Interviewer: How does a nanobody grip a surface where lysines and glutamates lie right beside hydrophobic side chains? That is the problem at this site on a type II toxin-antitoxin system RelE/ParE family toxin from Bacteroidales.

The target is: MINIVWTQSALQTLELVYLQTLRYTKNERIAANLHNKLIKEAEILSTFPNAGSILSTSDKVTLCYRALVVDANYKLIYYIDINEDVIIVAIWDVRQNPDKLIKTIE

The starting nanobody is: DVQLVESGGGLVQAGGSLRLSCAASGFTFDDYIMYWGRQAPGKGREWVSGISWSGIVRAYASSVKGRFTISRDNAKNTLYLQMNNLKPEDTALYYCAKNKYPGKTKDIYWGQGTQVTVSS

Predicted structure:
């Protein structure tokens, strides 16, 4: 089975989702449920690592990043490394400017 | 006891459709990623499709993408595979599957399978 690895930067973006959801809803249960949902939705990548769509990026980006829709507002950003493990680098809020995403994954 | 019972297989002409069902019991269905796998004669078992516990993430092998649709009804503890535009190379025993435990990806529980035969 393919391992799923969350980078430190991915864990930081996951924490931001939690805190922002908590601030917006003022409801710890809603924020925790979303946090746990995003982690659980990633598990399918251990069997279907190519499930995410390939991101179109500039020539400066040497890794083949993929995006997987895991919520109405969020995508997982990941690549498949040389060991065939799935490396999650970010949770991306689809409402943000896509140029910001490119800077995050560089 | 965990049970995964597949049904809906049969003989169909190329270009036809079938809908497979998998009735699940003995576990909390909506805690699990569910899968379809298949095994053609003389070949190893391969993954066909998977669907996350919530149904939001759906994934497909490249050979079936665009033709097959996975779905689940968590209220009925049932997994489905709608198979359209069937080809002779889709002939196989089709299995419903799940991880043995939530978050444990190494151990797979497989159903007994339902036969799909596509004639040219």
């Amino acid at each position: 089975m393919i391992n799923i690895v969350w980078t430190q930067s991915a864990l930081q973006t996951l924490e931001l989702v939690y805190l922002q959801t908590l601030r917006y809803t003022k409801n710890e249960r809603i924020a925790a449920n979303l946090h746990n949902k995003l982690i659980k939705e990633a598990e399918i990548l251990s069997t279907f690592p190519n499930a995410g769509s390939i991101l179109s990026t500039s020539d400066k980006v040497t890794l083949c990043y993929r995006a997987l829709v895991v919520d109405a507002n969020y995508k997982l950003i990941y690549y498949i490394d040389i060991n065939e493990d799935v490396i999650i680098v970010a949770i991306w809020d689809v409402r943000q400017n896509p140029d910001k995403l490119i800077k995050t994954i560089e | 006891d965990v049970q995964l019972v597949e049904s809906g297989g049969g003989l169909v002409q190329a270009g036809g459709s079938l809908r497979l069902s998998c009735a699940a019991s003995g576990f909390t269905f909506d805690d699990y990623i569910m899968y379809w796998g298949r095994q053609a004669p003389g070949k190893g078992r391969e993954w066909v499709s998977g669907i996350s516990w919530s149904g939001i993430v759906r994934a497909y092998a490249s050979s079936v993408k665009g033709r097959f649709t996975i779905s689940r009804d968590n209220a009925k503890n049932t997994l489905y595979l709608q198979m359209n535009n069937l080809k002779p190379e889709d002939t196989a025993l089709y299995y419903c599957a799940k991880n043995k435990y939530p978050g444990k990806t190494k151990d797979i529980y497989w159903g007994q399978g339902t036969q799909v035969t596509v004639s040219s």

Designer: It has to cover the greasy groups without burying charges unpartnered. All structures and binding effects here are predicted, not measured. Numbering is sequential along each chain, not an antibody scheme.

Interviewer: What does G50Y do in the binder's CDR2?

Designer: It brings a large predicted loss. Gly50 only grazes the target's Ile44 and Phe48, and with tyrosine no reliable binding arrangement emerges. There is probably no room for a ring. The start remains the running best.

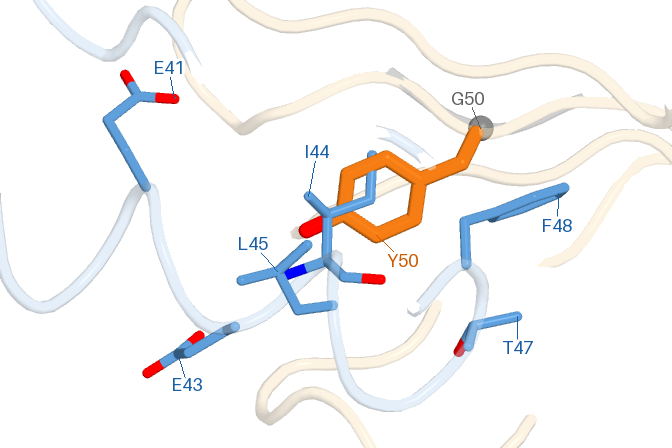
G50Y is overlaid on the earlier pose near target Ile44 and Phe48, with the old side chain gray, the new orange and target residues blue. Only one of the repeated predictions is pictured each time, with dashes for its possible hydrogen bonds; a bond that most other predictions lack is treated as absent in the text.

Interviewer: And I51Y+W53F+I56T, all in CDR2?

Designer: That is expected to enhance affinity, and becomes the running best. Phe53 lies against the target's Lys37, Lys40 and Glu41, as tryptophan does, Thr56 keeps target Val70, and position 51 still just brushes target Ile44. The binder's Thr105 gains target Glu43 and a hydrogen bond to Ser46, while its Val57 loses target Glu41 and Val70. No single replacement can take the credit.

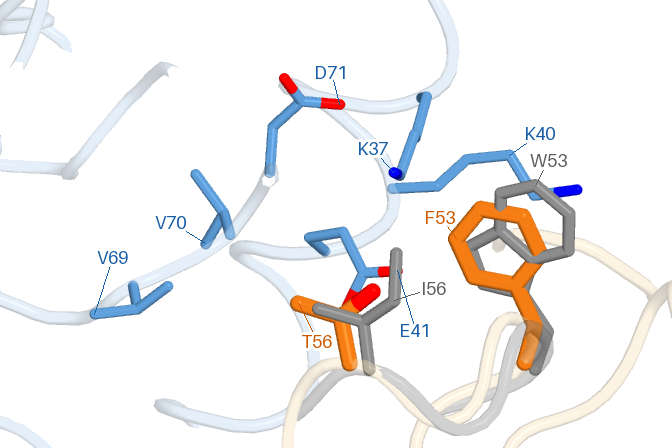
W53F and I56T are shown with target Lys37, Lys40, Glu41 and Val70.

Interviewer: What about G103P in CDR3?

Designer: It is a predicted gain, and carries forward. Glycine hardly reaches the target's Glu43, whereas proline rests against both Met1 and Glu43 and may stiffen the loop. The binder's Thr56 gains a hydrogen bond to target Lys37, and its Tyr101 meets target Lys40, although its Thr105 gives up the new contacts.

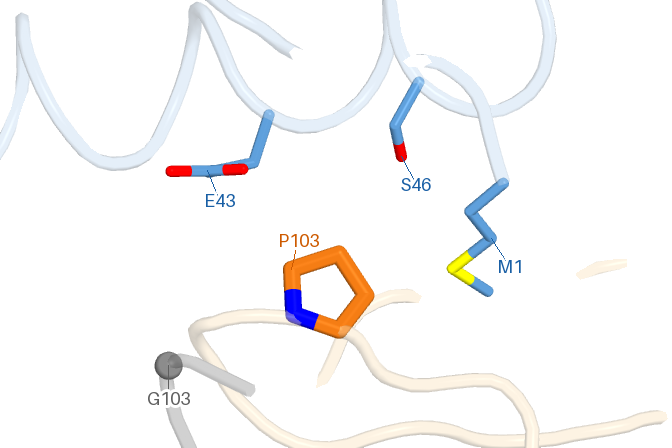
G103P appears near target Met1 and Glu43, with the old binder laid onto the new pose.

Interviewer: How does Y35F+F53E+A59L fare?

Designer: This design is a far poorer predicted binder, with no dependable pose. In the running best, Tyr35 of CDR1 and Ala59 of CDR2 both meet the target's Phe48. Removing a hydroxyl or adding bulk there could hurt, as could placing a negative charge beside target Glu41.

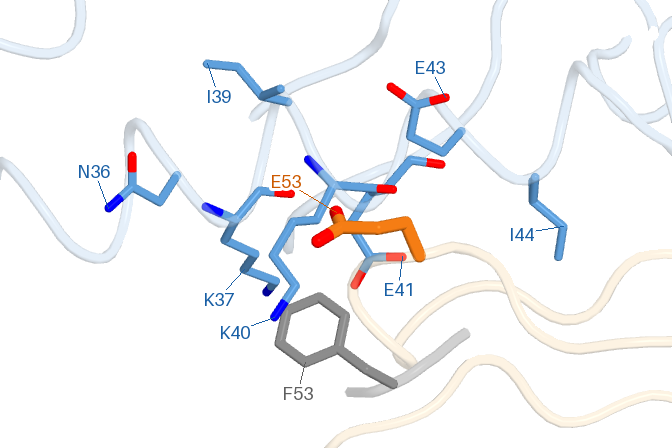
F53E is overlaid on the earlier pose near target Lys37, Lys40 and Glu41.

Interviewer: What happens with Y51I alone?

Designer: It is expected to reduce affinity sharply, so Tyr51 stays. Either residue merely skims the target's Ile44, so direct contact does not explain this. Elsewhere, the binder's Thr56 loses its bond to target Lys37 and its Tyr101 leaves target Lys40 and Glu43, suggesting an indirect effect.

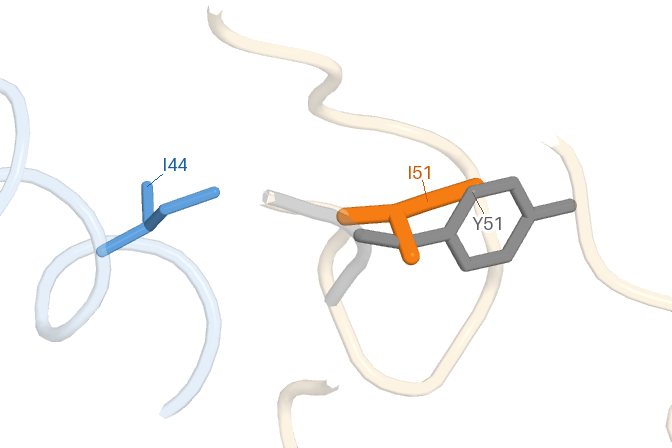
Y51I is shown beside target Ile44.

Interviewer: And I33H+Y51I+P103K?

Designer: Together they give a predicted gain and a new running best. In CDR1, Ile33 leans on the target's Ile44; His33 instead lies against target Lys40 and Glu43, hydrogen bonding to the former's backbone and to the latter. The binder's Asp31 backbone bonds to target Lys40, and its Thr56 to target Glu41, while Lys103 keeps none of proline's contacts. The new polar bonds plausibly outweigh any cost of Y51I, but histidine's share is not isolated.

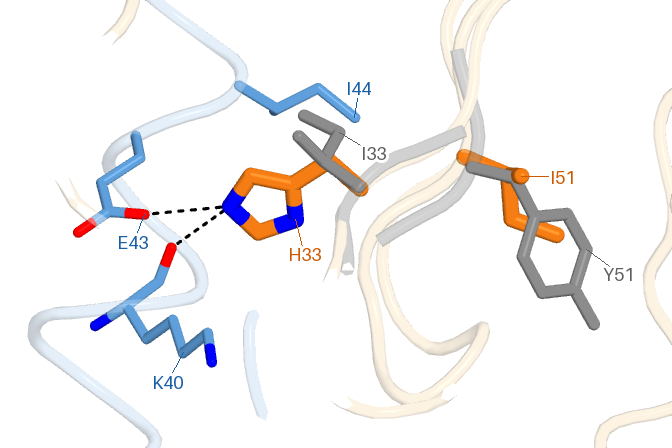
I33H and Y51I are shown with target Lys40, Glu43 and Ile44.

Interviewer: What does F53Y do?

Designer: Predicted affinity is about the same, and Phe53 stays. Tyrosine still covers the target's Lys40 and Glu41, though not Lys37. Either ring seems to suit the hydrocarbon stems of those charged side chains.

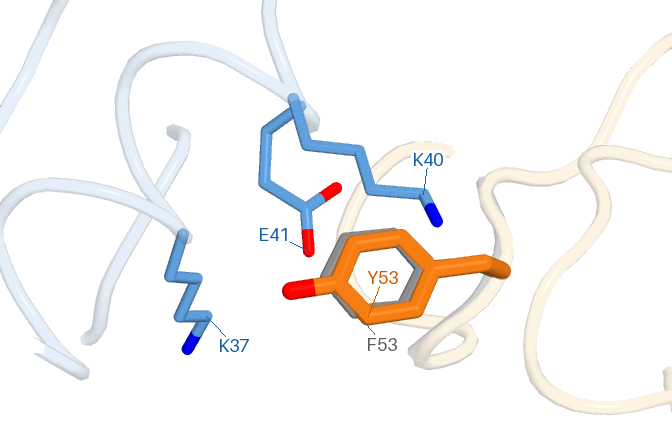
F53Y is shown against target Lys37, Lys40 and Glu41.

Interviewer: And T56I?

Designer: No clear change is predicted, so Thr56 remains. Isoleucine gives up the hydrogen bond to the target's Glu41, keeps Val70 and reaches Asp71. The added packing may offset the missing bond.

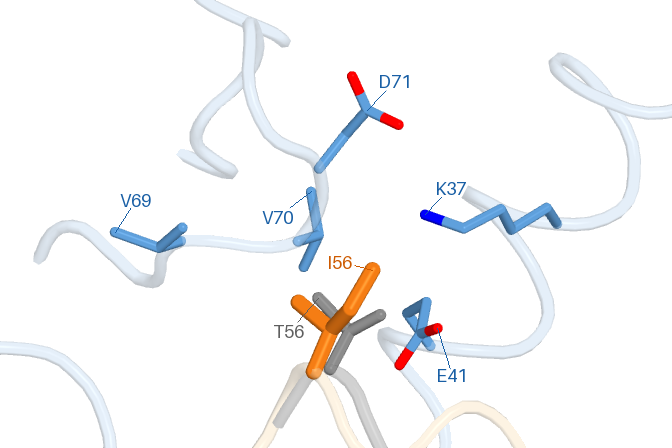
T56I is shown with target Glu41, Val70 and Asp71.

Interviewer: What about F53M+S54R+V57W?

Designer: The predicted loss is large, and no convincing complex forms. In the running best, Ser54 hydrogen bonds to the target's Glu41, and Val57 nestles among target Glu41, Ile44, Leu68 and Val70, between helix and strand. Arginine and tryptophan may be too big there, while methionine removes the ring at 53.

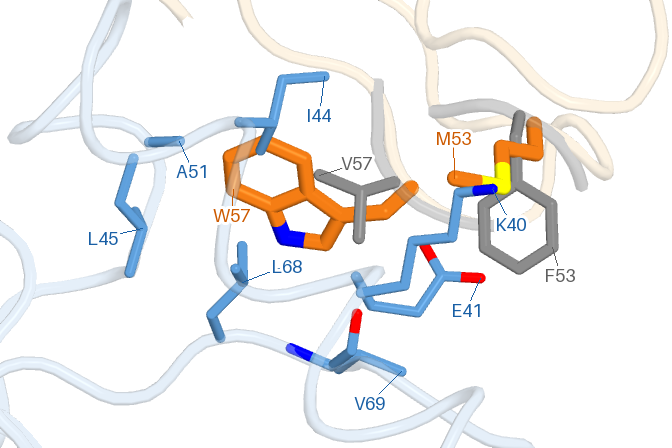
V57W and F53M are overlaid on the earlier pose near target Lys40, Ile44 and Leu68.

Interviewer: How about I51T+S54G+P102S?

Designer: It is a poorer predicted binder and is set aside. Glycine lacks serine's hydroxyl for the target's Glu41, and the binder's Thr56 bond and Val57 contact to that glutamate also disappear. Positions 51 and 102 have little contact to lose, so the looser hold on Glu41 is the likeliest cause.

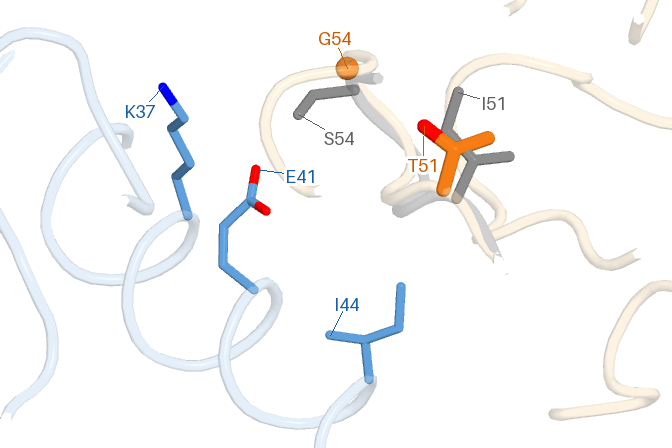
S54G and I51T are shown with target Lys37, Glu41 and Ile44.

Interviewer: What does T105L do in CDR3?

Designer: Expected affinity is essentially unchanged, and Thr105 stays. Threonine touches the target's Met1, whereas leucine touches Glu43, apparently an even trade.

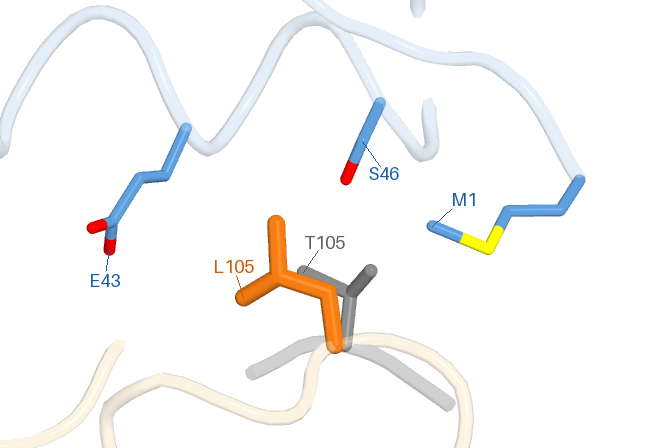
T105L is shown near target Met1, Glu43 and Ser46.

Interviewer: And F53I+S54W+V57Y?

Designer: That is expected to reduce affinity greatly, leaving the binder without a trustworthy placement. The ring over the target's Lys40 and the serine bond to Glu41 are both removed, and tyrosine may crowd valine's space beside target Ile44 and Leu68.

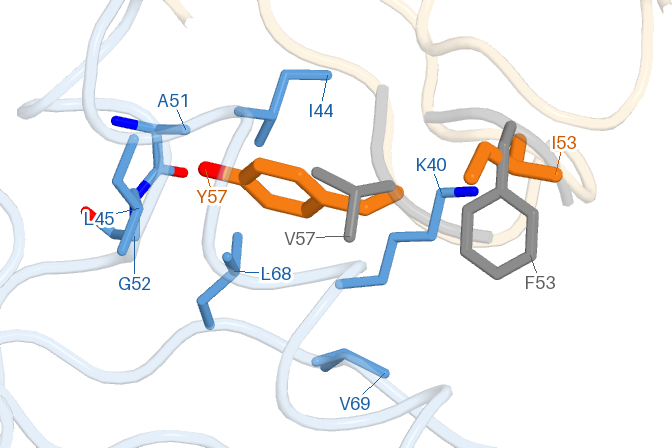
V57Y and F53I are overlaid on the earlier pose near target Lys40, Ile44 and Leu68.

Interviewer: What comes of Y35N+T56K+T105M?

Designer: A large predicted loss, with no reliable pose to inspect. Asparagine probably cannot cover the target's Ile44, Thr47 and Phe48 as Tyr35 does. Lysine also replaces a short partner of target Glu41 with a long charged one, and methionine alters the contact with target Met1, so the blame stays uncertain.

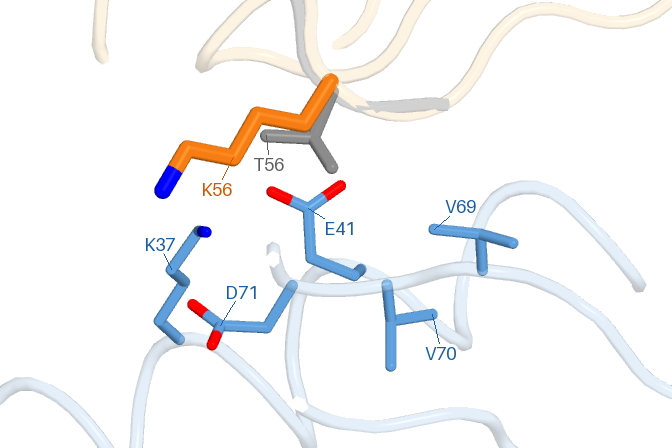
T56K is overlaid on the earlier pose near target Lys37, Glu41 and Val70.

Interviewer: And Y35R+S52D+T56E?

Designer: This is a much poorer predicted binder, and its position on the target is unresolved. The binder's Ser52 and Thr56 both hydrogen bond to target Glu41, which carboxylates would likely repel. Arginine meanwhile brings charge to the hydrophobic patch.

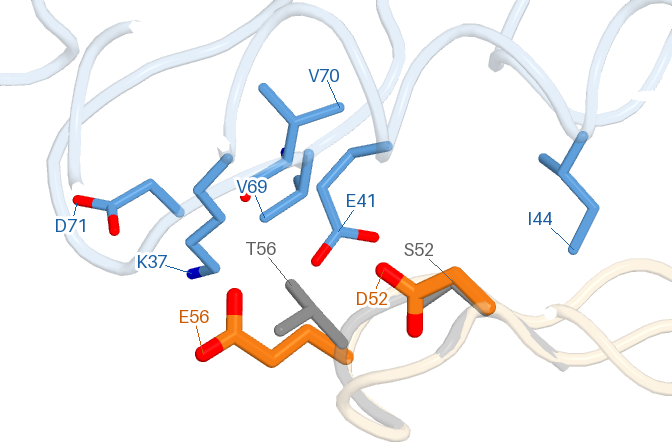
T56E and S52D are overlaid on the earlier pose near target Glu41 and Val70.

Interviewer: What about D31N+S52D+S54K?

Designer: Predicted affinity falls steeply, and no credible complex emerges. The binder's Asp31 bonds to target Lys40 through its backbone, which asparagine could preserve. Losing both serine hydroxyls at target Glu41 is the more plausible cause, even with a lysine offering opposite charge.

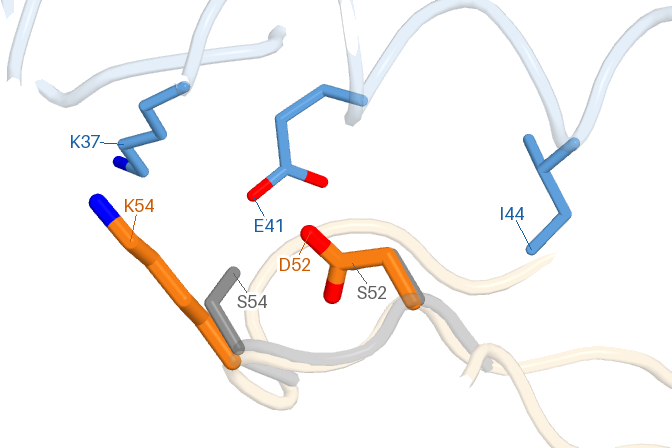
S52D and S54K are overlaid on the earlier pose near target Lys37 and Glu41.

Interviewer: How does F53K+T56F+T105N fare?

Designer: It gives a large predicted loss. Lys53 replaces the ring with a positive charge close to the target's Lys40, and the binder's Asp31 bond and His33 packing there vanish, which suggests repulsion. Phe56 spreads over target Val69 through Ala72 but drops the Glu41 bond, while Asn105 leaves target Met1 and scarcely reaches Ser46.

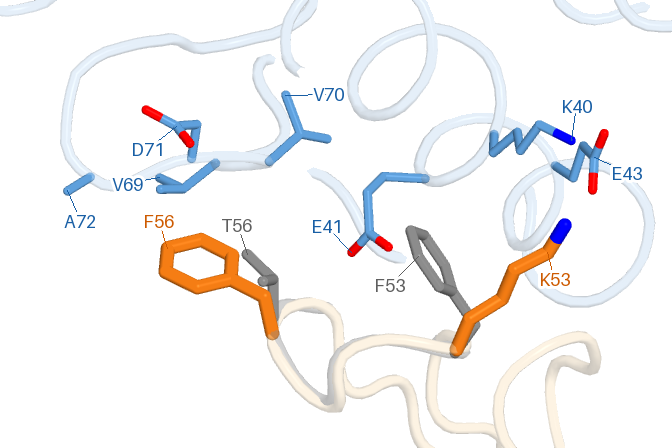
T56F and F53K are shown with target Lys40, Glu41, Val70 and Asp71.

Interviewer: Which design is best overall?

Designer: The one carrying I33H+W53F+I56T+G103K relative to the start, and it is a far better predicted binder than that start.

Its sequence is: DVQLVESGGGLVQAGGSLRLSCAASGFTFDDYHMYWGRQAPGKGREWVSGISFSGTVRAYASSVKGRFTISRDNAKNTLYLQMNNLKPEDTALYYCAKNKYPKKTKDIYWGQGTQVTVSS

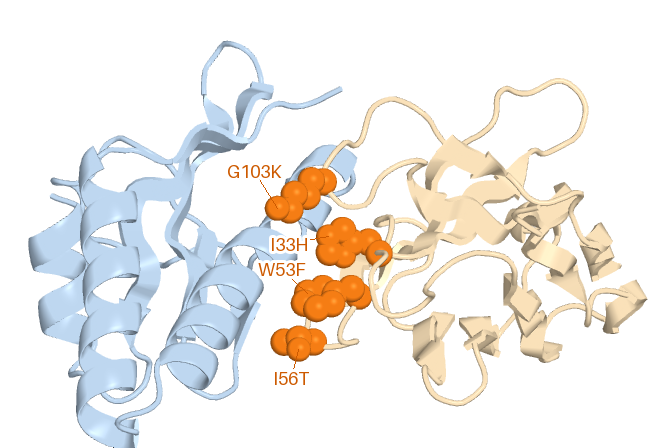
The final complex shows the target pale blue and the binder pale orange, with side chains that differ from the start as orange spheres.

Interviewer: So what does this target want from a binder?

Designer: The predictions favor small hydroxyl side chains at binder positions 52 and 54 for the target's Glu41, with threonine or isoleucine at 56. They favor phenylalanine or tyrosine at 53, across target Lys40 and Glu41, and a design with histidine at 33 bonding to target Lys40 and Glu43. The binder's Tyr35, framework Trp47 and Ala59 cover the patch around target Phe48, while its compact Val57 fits between helix and strand. Position 105 accepts threonine or leucine.

They disfavor a bulky ring at 50 and designs with large residues at 54 and 57, charge at 53, acids facing target Glu41, or Tyr35 replaced. Apart from position 50, those cautions come from combined replacements, so each is an inference.